The target is a transposase IS200-like domain-containing protein from bacteria, possibly a single domain of it: MSSERYRKNARSVYNLNLHFVWCPKYRKPVLTGAVEARLQALLHEKAAALTVEIKGLDIMPDHVHLFVACDPTHAPQFLANQFKGYTSRVLRHEFAHLRSQLPSLWSRSYYVGAAGTVTDATIRRYIEQQKTRS

The starting design is a 65-residue minibinder: MIVRGYEAYVFRLSDNRLKIRVIYNGKTYEIIVYSNEGFYSKEDLEEGILLVLDAVEYVEKQLAQ

Backbone model:
Amino acid sequence: MSSERYRKNARSVYNLNLHFVWCPKYRKPVLTGAVEARLQALLHEKAAALTVEIKGLDIMPDHVHLFVACDPTHAPQFLANQFKGYTSRVLRHEFAHLRSQLPSLWSRSYYVGAAGTVTDATIRRYIEQQKTRS
Amino acid sequence: MIVRGYEAYVFRLSDNRLKIRVIYNGKTYEIIVYSNEGFYSKEDLEEGILLVLDAVEYVEKQLAQ
Repeated sequence: MSSERYRKNARSVYNLNLHFVWCPKYRKPVLTGAVEARLQALLHEKAAALTVEIKGLDIMPDHVHLFVACDPTHAPQFLANQFKGYTSRVLRHEFAHLRSQLPSLWSRSYYVGAAGTVTDATIRRYIEQQKTRS
Repeated sequence: MIVRGYEAYVFRLSDNRLKIRVIYNGKTYEIIVYSNEGFYSKEDLEEGILLVLDAVEYVEKQLAQ
């Protein structure tokens, strides 16, 4: 990959649209009511801090769909760690039942892929591209 | 294996990455899922499959509208 693949303003041309999915530990349906509302606010706060645009956010009781647009230099693993880590820390601090009922808020795993009409092959290519840069 | 009624196949790429193939409503999806601490137990693998199904079902629902 050469620097000219990015053109003179490559960062503005190659924003990534990513779809993240993750779930609470044991897939417990804890993302409701006040927890859901707070999670939504925290995700928006963290996205702003990372200069990441949220394109969509759907919180289900037992899993989260987050759609973001970001600079292609952000590794998807880094973004997942930032969103999950921050929200886990704050939510477990503010909601005692998340500390008492779960050993951790989030499971270890997550899905990430290209958002929109992009196929599995395109998702693999983006992930391989991110892995190479990091 | 069968998860949520769908046939799924798991291919280990590394301790932290699985390629999961699901047949969903006649379509084959091959999607990579990640784990911060790795996929070791059967429960870890099933969780990976569930994440793929969540993503596929969501996208399919959006495309159907």

The site lies mostly on the target's β-strands. The binder's fourth strand pairs with the target's backbone at Tyr110, while its helix reaches from target Cys23 and Arg27 across Val21 to Asp58 and Phe67. All structures and binding changes here are computed predictions, not laboratory measurements. Each variant mutates the parent, the best binder so far.

## Variant 1

What does Glu30Arg/Ile31Asn do in the binder's fourth strand?

Result: The predicted effect is positive, and this becomes the parent. Asn31 keeps isoleucine's contact with target Tyr111 and adds a hydrogen bond to it. Position 30 makes no lasting contact either way, so the amide is the likelier cause, though it is not tested alone.

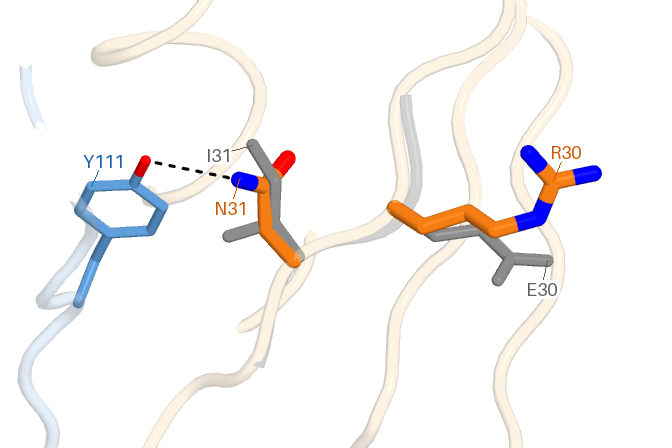
Glu30Arg/Ile31Asn, with old side chains in gray, new ones in orange and target Tyr111 in blue. Here and below, any dashes link polar atoms that lie close in one sampled model; the text follows the consensus of the predictions, so the two can differ.

## Variant 2

How does Leu51Ile fare in the helix?

Result: It ranks lower, so the parent stays. Leu51 nestles against target Val21, Trp22, Cys23, Ser109 and Tyr110. Isoleucine trades Trp22 and Tyr110 for Tyr111, and the binder shifts. Branching nearer the backbone may suit this patch less well.

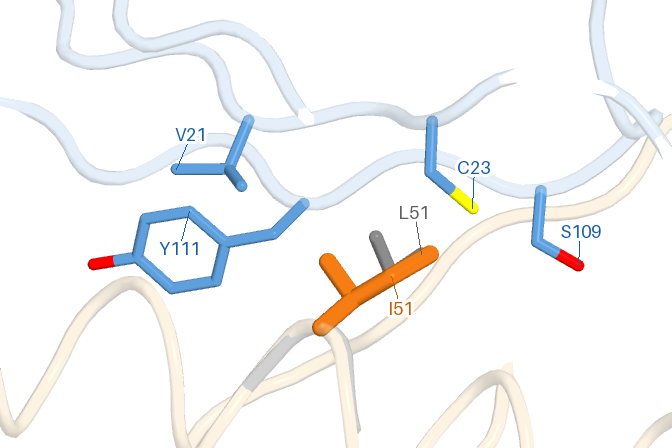
Leu51Ile beside target Val21, Cys23, Ser109 and Tyr111.

## Variant 3

What follows from Ile32Leu/Glu47Trp/Leu63Phe, spanning strand and helix?

Result: The modelled interface deteriorates sharply. Glu47 hydrogen-bonds to target Ser107 and Ser109, whereas tryptophan rests against target Tyr26 and Arg27. In the shifted pose, Leu32 gains a backbone bond to target Val112 and Phe63 meets target Ile123, but these apparently cannot make up for the serine bonds.

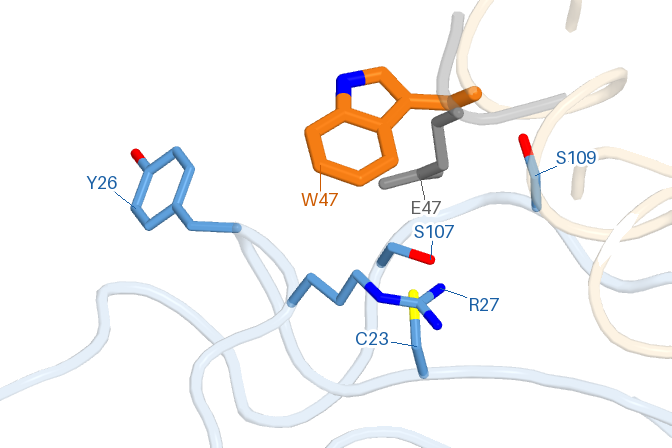
Glu47Trp among target Cys23, Tyr26, Arg27, Ser107 and Ser109.

## Variant 4

Where does Arg30Glu/Asn36Asp/Leu45Glu rank?

Result: It ranks higher and is carried forward. In the binder's loop, Asp36 keeps the backbone bond to target Arg108 but drops the parent's hydrogen bond to target Gln77. Strand position 30 and helix position 45 have no persistent target partner. The contacts do not explain the gain, although added negative charge might suit a site bearing arginines.

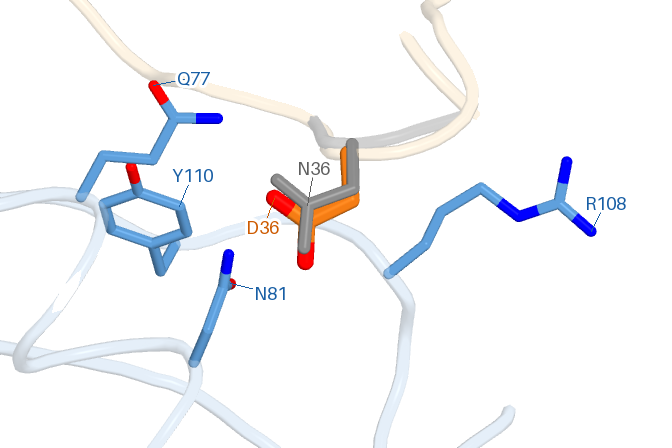
Asn36Asp with target Gln77, Asn81, Arg108 and Tyr110.

## Variant 5

How does the fourth strand respond to Tyr34Trp/Ser35Tyr?

Result: The predicted effect is strongly negative. Trp34 preserves tyrosine's contacts with target Tyr110 and Val112, while Tyr35 touches target Ser109 but no longer Arg108. Nearby, binder Val33 and Phe39 lose their packing, suggesting that the extra bulk disturbs its neighbours.

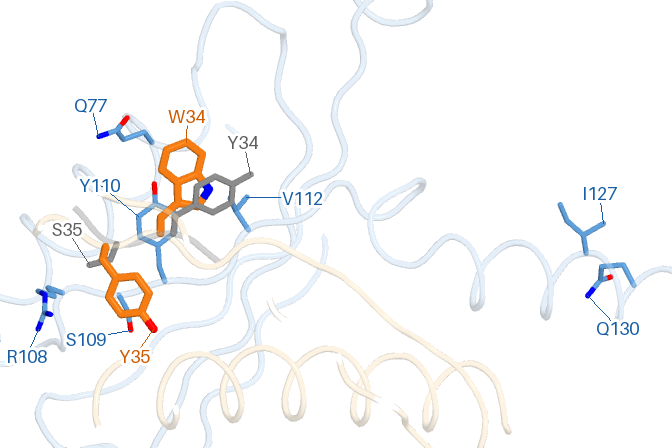
Tyr34Trp/Ser35Tyr near target Arg108, Ser109, Tyr110 and Val112.

## Variant 6

What happens with the strand and helix pair Tyr34Trp/Leu51Ile?

Result: This variant ranks far lower. Ile51 again loses target Trp22, Trp34 additionally reaches target Gln77, and binder Val33 slips off target Tyr111. The drop exceeds that of Leu51Ile alone, which suggests a cost for Trp34, although the parents differ.

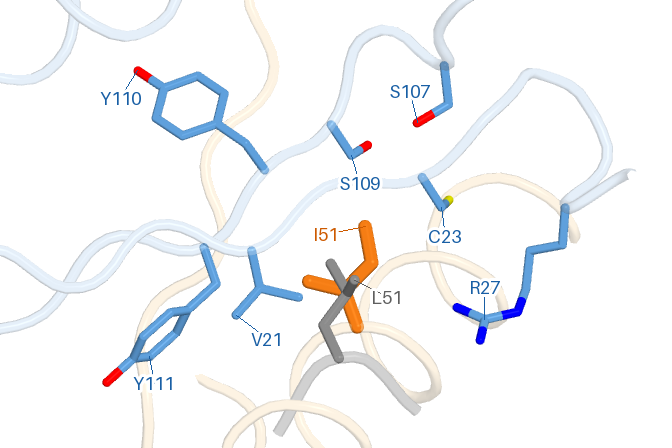
Leu51Ile amid target Val21, Cys23, Ser109, Tyr110 and Tyr111.

## Variant 7

What is the effect of Asp36Gln/Tyr58Ile, in loop and helix?

Result: The modelled interface deteriorates. Binder Tyr58 hydrogen-bonds to target Asp58 and lies against Met60, His65 and Phe67. Isoleucine, lacking both ring and hydroxyl, loses Asp58 and Met60 while picking up target Tyr126. That loss may outweigh Gln36's new hydrogen bonds to target Asn81 and Lys84.

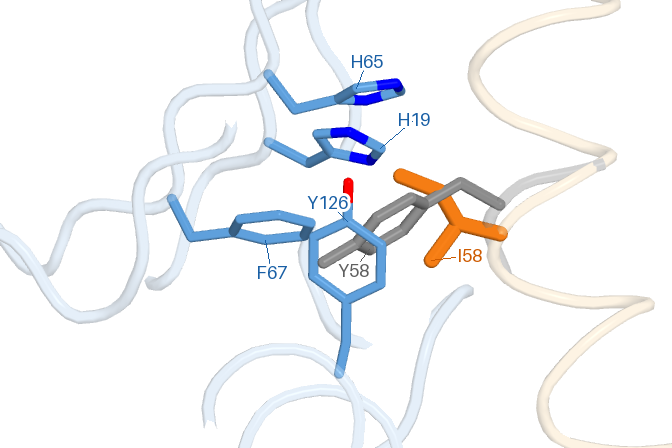
Tyr58Ile with target His19, His65, Phe67 and Tyr126.

## Variant 8

What does lengthening a strand side chain with Asn31Gln do?

Result: The modelled interface improves, giving a new parent. In the preceding parent, Asn31 touches target Tyr111 but no longer hydrogen-bonds to it. Glutamine does both as the pose adjusts, probably because its extra methylene puts the amide within easier reach.

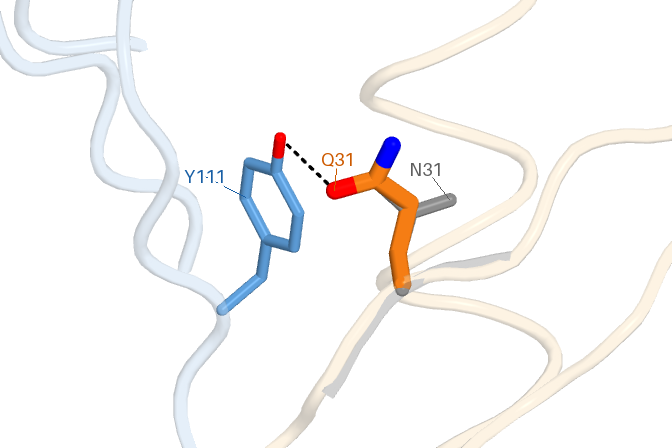
Asn31Gln next to target Tyr111.

## Variant 9

How does Tyr34Val/Glu37Trp/Val52Phe, across strand, loop and helix, compare?

Result: It ranks far below the parent. Val34 keeps the backbone pairing but loses target Val112, and Trp37 cannot form glutamate's salt bridge with target Arg108. Phe52 settles against target Tyr111, whose hydrogen bond to binder Gln31 disappears. Any of these could contribute.

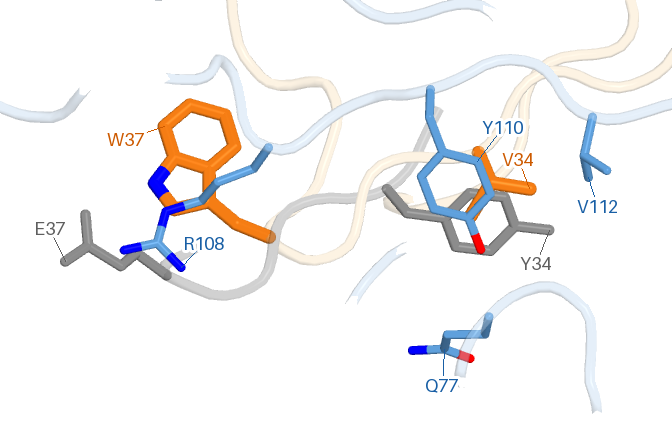
Tyr34Val/Glu37Trp with target Gln77, Arg108, Tyr110 and Val112.

## Variant 10

What comes of Val33Phe/Glu47Ala, in strand and helix?

Result: The predicted effect is large and negative. Ala47 gives up glutamate's serine bonds, and the larger Phe33 lies on target Ser109 and Tyr110 instead of Tyr111. Binder Tyr34 also loses its backbone bond to target Tyr110, so the strand pairing itself seems disturbed.

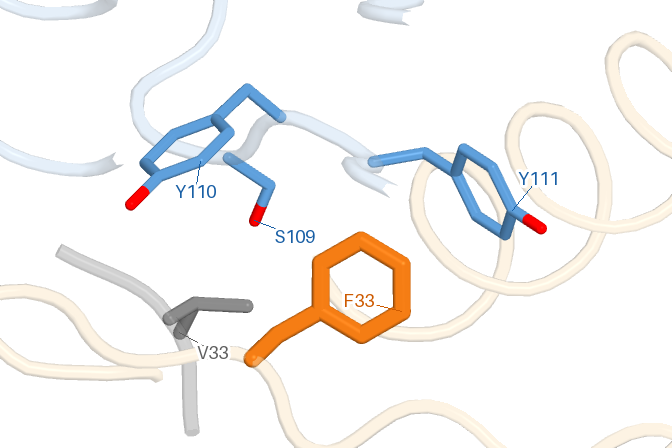
Val33Phe alongside target Ser109, Tyr110 and Tyr111.

## Variant 11

How does the loop respond to Asp36Trp?

Result: The modelled interface deteriorates greatly. Tryptophan touches target Ser104, Ser107 and Arg108, but the backbone bond to Arg108 is gone and the binder docks differently. The bulky ring probably cannot fit the original loop arrangement.

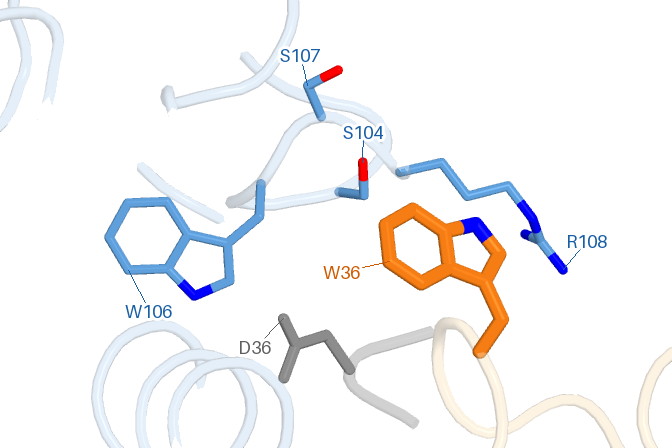
Asp36Trp near target Ser104, Trp106, Ser107 and Arg108.

## Variant 12

Where does Glu37Arg/Asp54Thr, in loop and helix, rank?

Result: It ranks lower. Arg37 puts a positive charge beside target Arg108, where glutamate forms a salt bridge. Thr54 replaces aspartate's salt bridge to target Arg27 with a hydrogen bond. Both mutations remove charge pairing, a plausible cause.

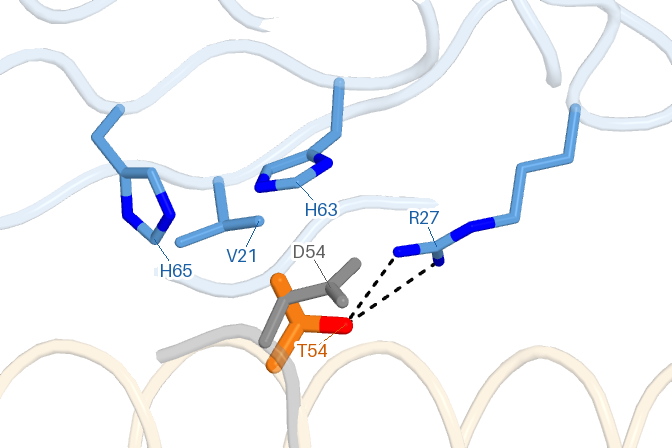
Asp54Thr with target Val21, Arg27, His63 and His65.

## Variant 13

What does Arg4Tyr do in a loop near the binder's N-terminus?

Result: The predicted effect is negative. Arg4 sits near the similarly charged target Arg27, while tyrosine finds no stable partner and the binder moves. Relieving repulsion would ordinarily help, so the contacts leave this unexplained.

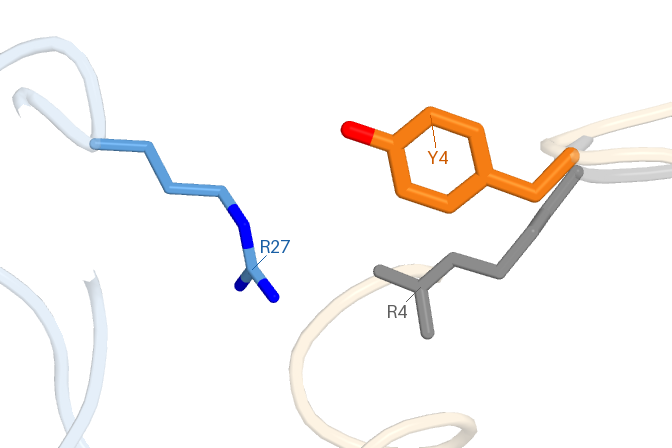
Arg4Tyr and target Arg27.

## Variant 14

How does the helix fare with Glu47Leu/Asp54Leu?

Result: The variant ranks below the parent. Leu47 touches target Arg27 and Ser109, and Leu54 touches target Val21 and His63, but the serine hydrogen bonds and the Arg27 salt bridge vanish. Nonpolar contact appears a poor substitute here.

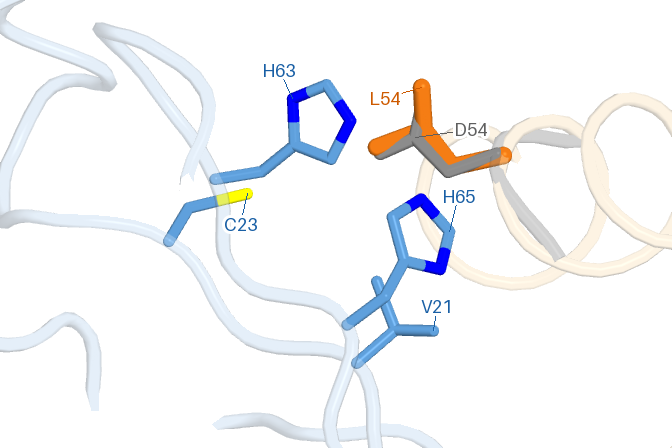
Asp54Leu among target Val21, Cys23, His63 and His65.

## Variant 15

What happens with Glu47Phe/Tyr58Arg, also in the helix?

Result: The modelled interface deteriorates markedly. Phe47, like tryptophan earlier, leaves the serines for target Tyr26 and Arg27. Binder Arg58 forms a salt bridge with target Asp58 but loses Met60. The new charge pair seems insufficient to offset these losses.

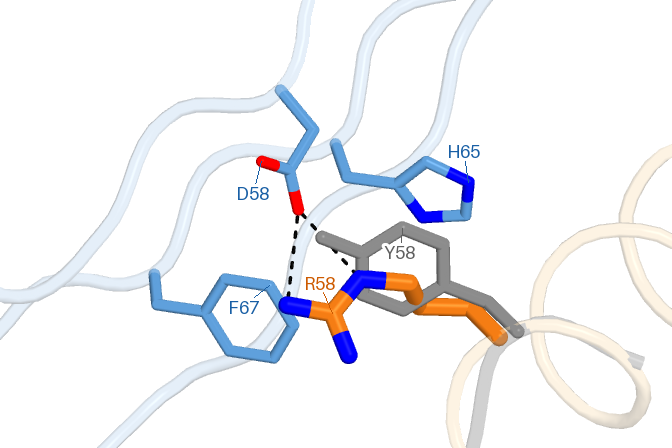
Tyr58Arg facing target Asp58, His65 and Phe67.

## Variant 16

What is the effect of Tyr34Gln/Leu51Trp/Asp54Gln, in strand and helix?

Result: It ranks much lower. Trp51 keeps leucine's partners and adds a hydrogen bond to target Ser109, yet binder Glu47 loses target Cys23 and Ser107, perhaps through crowding. Gln34 also loses target Val112, and Gln54 exchanges the salt bridge for hydrogen bonds to target Arg27 and His63, so no single cause stands out.

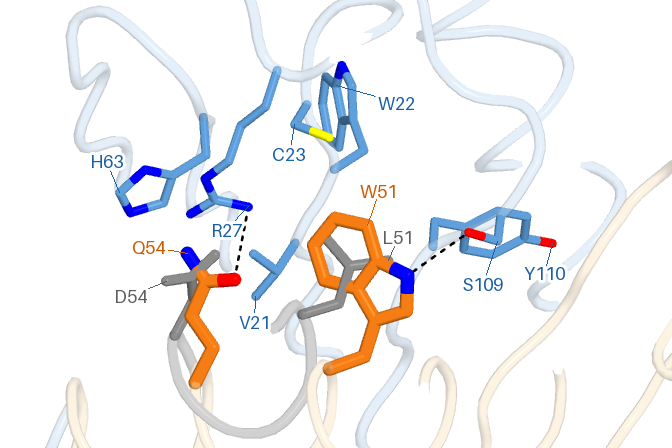
Leu51Trp/Asp54Gln with target Val21, Trp22, Cys23, Arg27, His63 and Ser109.

## Variant 17

How does Phe39Trp/Tyr58Gln, in loop and helix, compare?

Result: The predicted effect is strongly negative. Trp39 loses phenylalanine's contact with target Ser109. Binder Gln58 still hydrogen-bonds to target Asp58 but swaps Met60 for His19. Tyrosine's ring may therefore matter alongside its hydroxyl, though position 58 is never mutated alone.

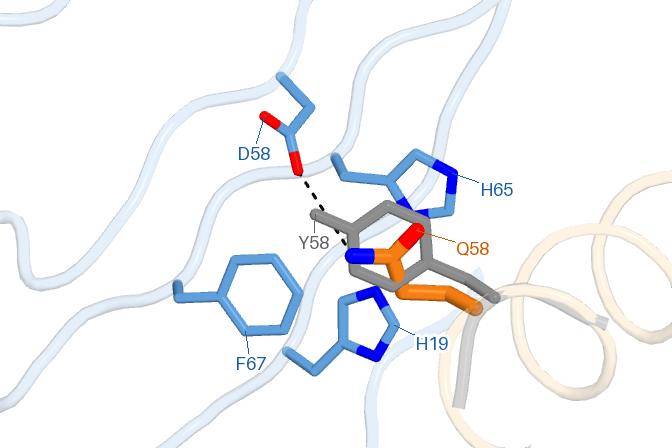
Tyr58Gln beside target His19, Asp58, His65 and Phe67.

## What the target wants

The best design overall is variant 8: MIVRGYEAYVFRLSDNRLKIRVIYNGKTYEQIVYSDEGFYSKEDEEEGILLVLDAVEYVEKQLAQ

It carries Ile31Gln/Asn36Asp/Leu45Glu, with position 30 back at glutamate. It ranks far higher than the start, and its interface is predicted with confidence.

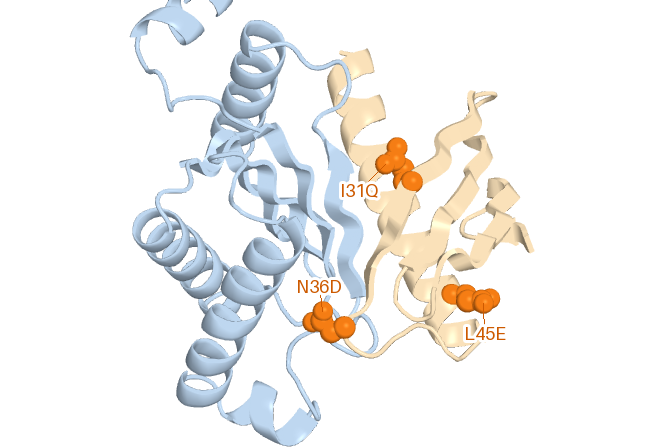
The final complex, with the target in pale blue, the binder in pale orange and Ile31Gln/Asn36Asp/Leu45Glu as orange spheres.

The predictions favor a binder whose positions 34 and 36 make backbone bonds to target Tyr110 and Arg108. Single mutations support glutamine over asparagine at 31, reaching target Tyr111, and leucine over isoleucine at 51, against target Val21 to Cys23. They also favor compact aspartate over tryptophan at 36 and, for unclear reasons, arginine over tyrosine at 4.

Combined mutations argue, less directly, for keeping Glu47 for target Ser107 and Ser109, and the acids Glu37 and Asp54 for target Arg108 and Arg27. They likewise support Tyr34 against target Val112, and Tyr58 offering both ring and hydroxyl to the patch around target Asp58. The predictions disfavor extra bulk at binder positions 33 to 36, and trading the interface's acidic side chains for hydrophobic ones, even when new contacts appear.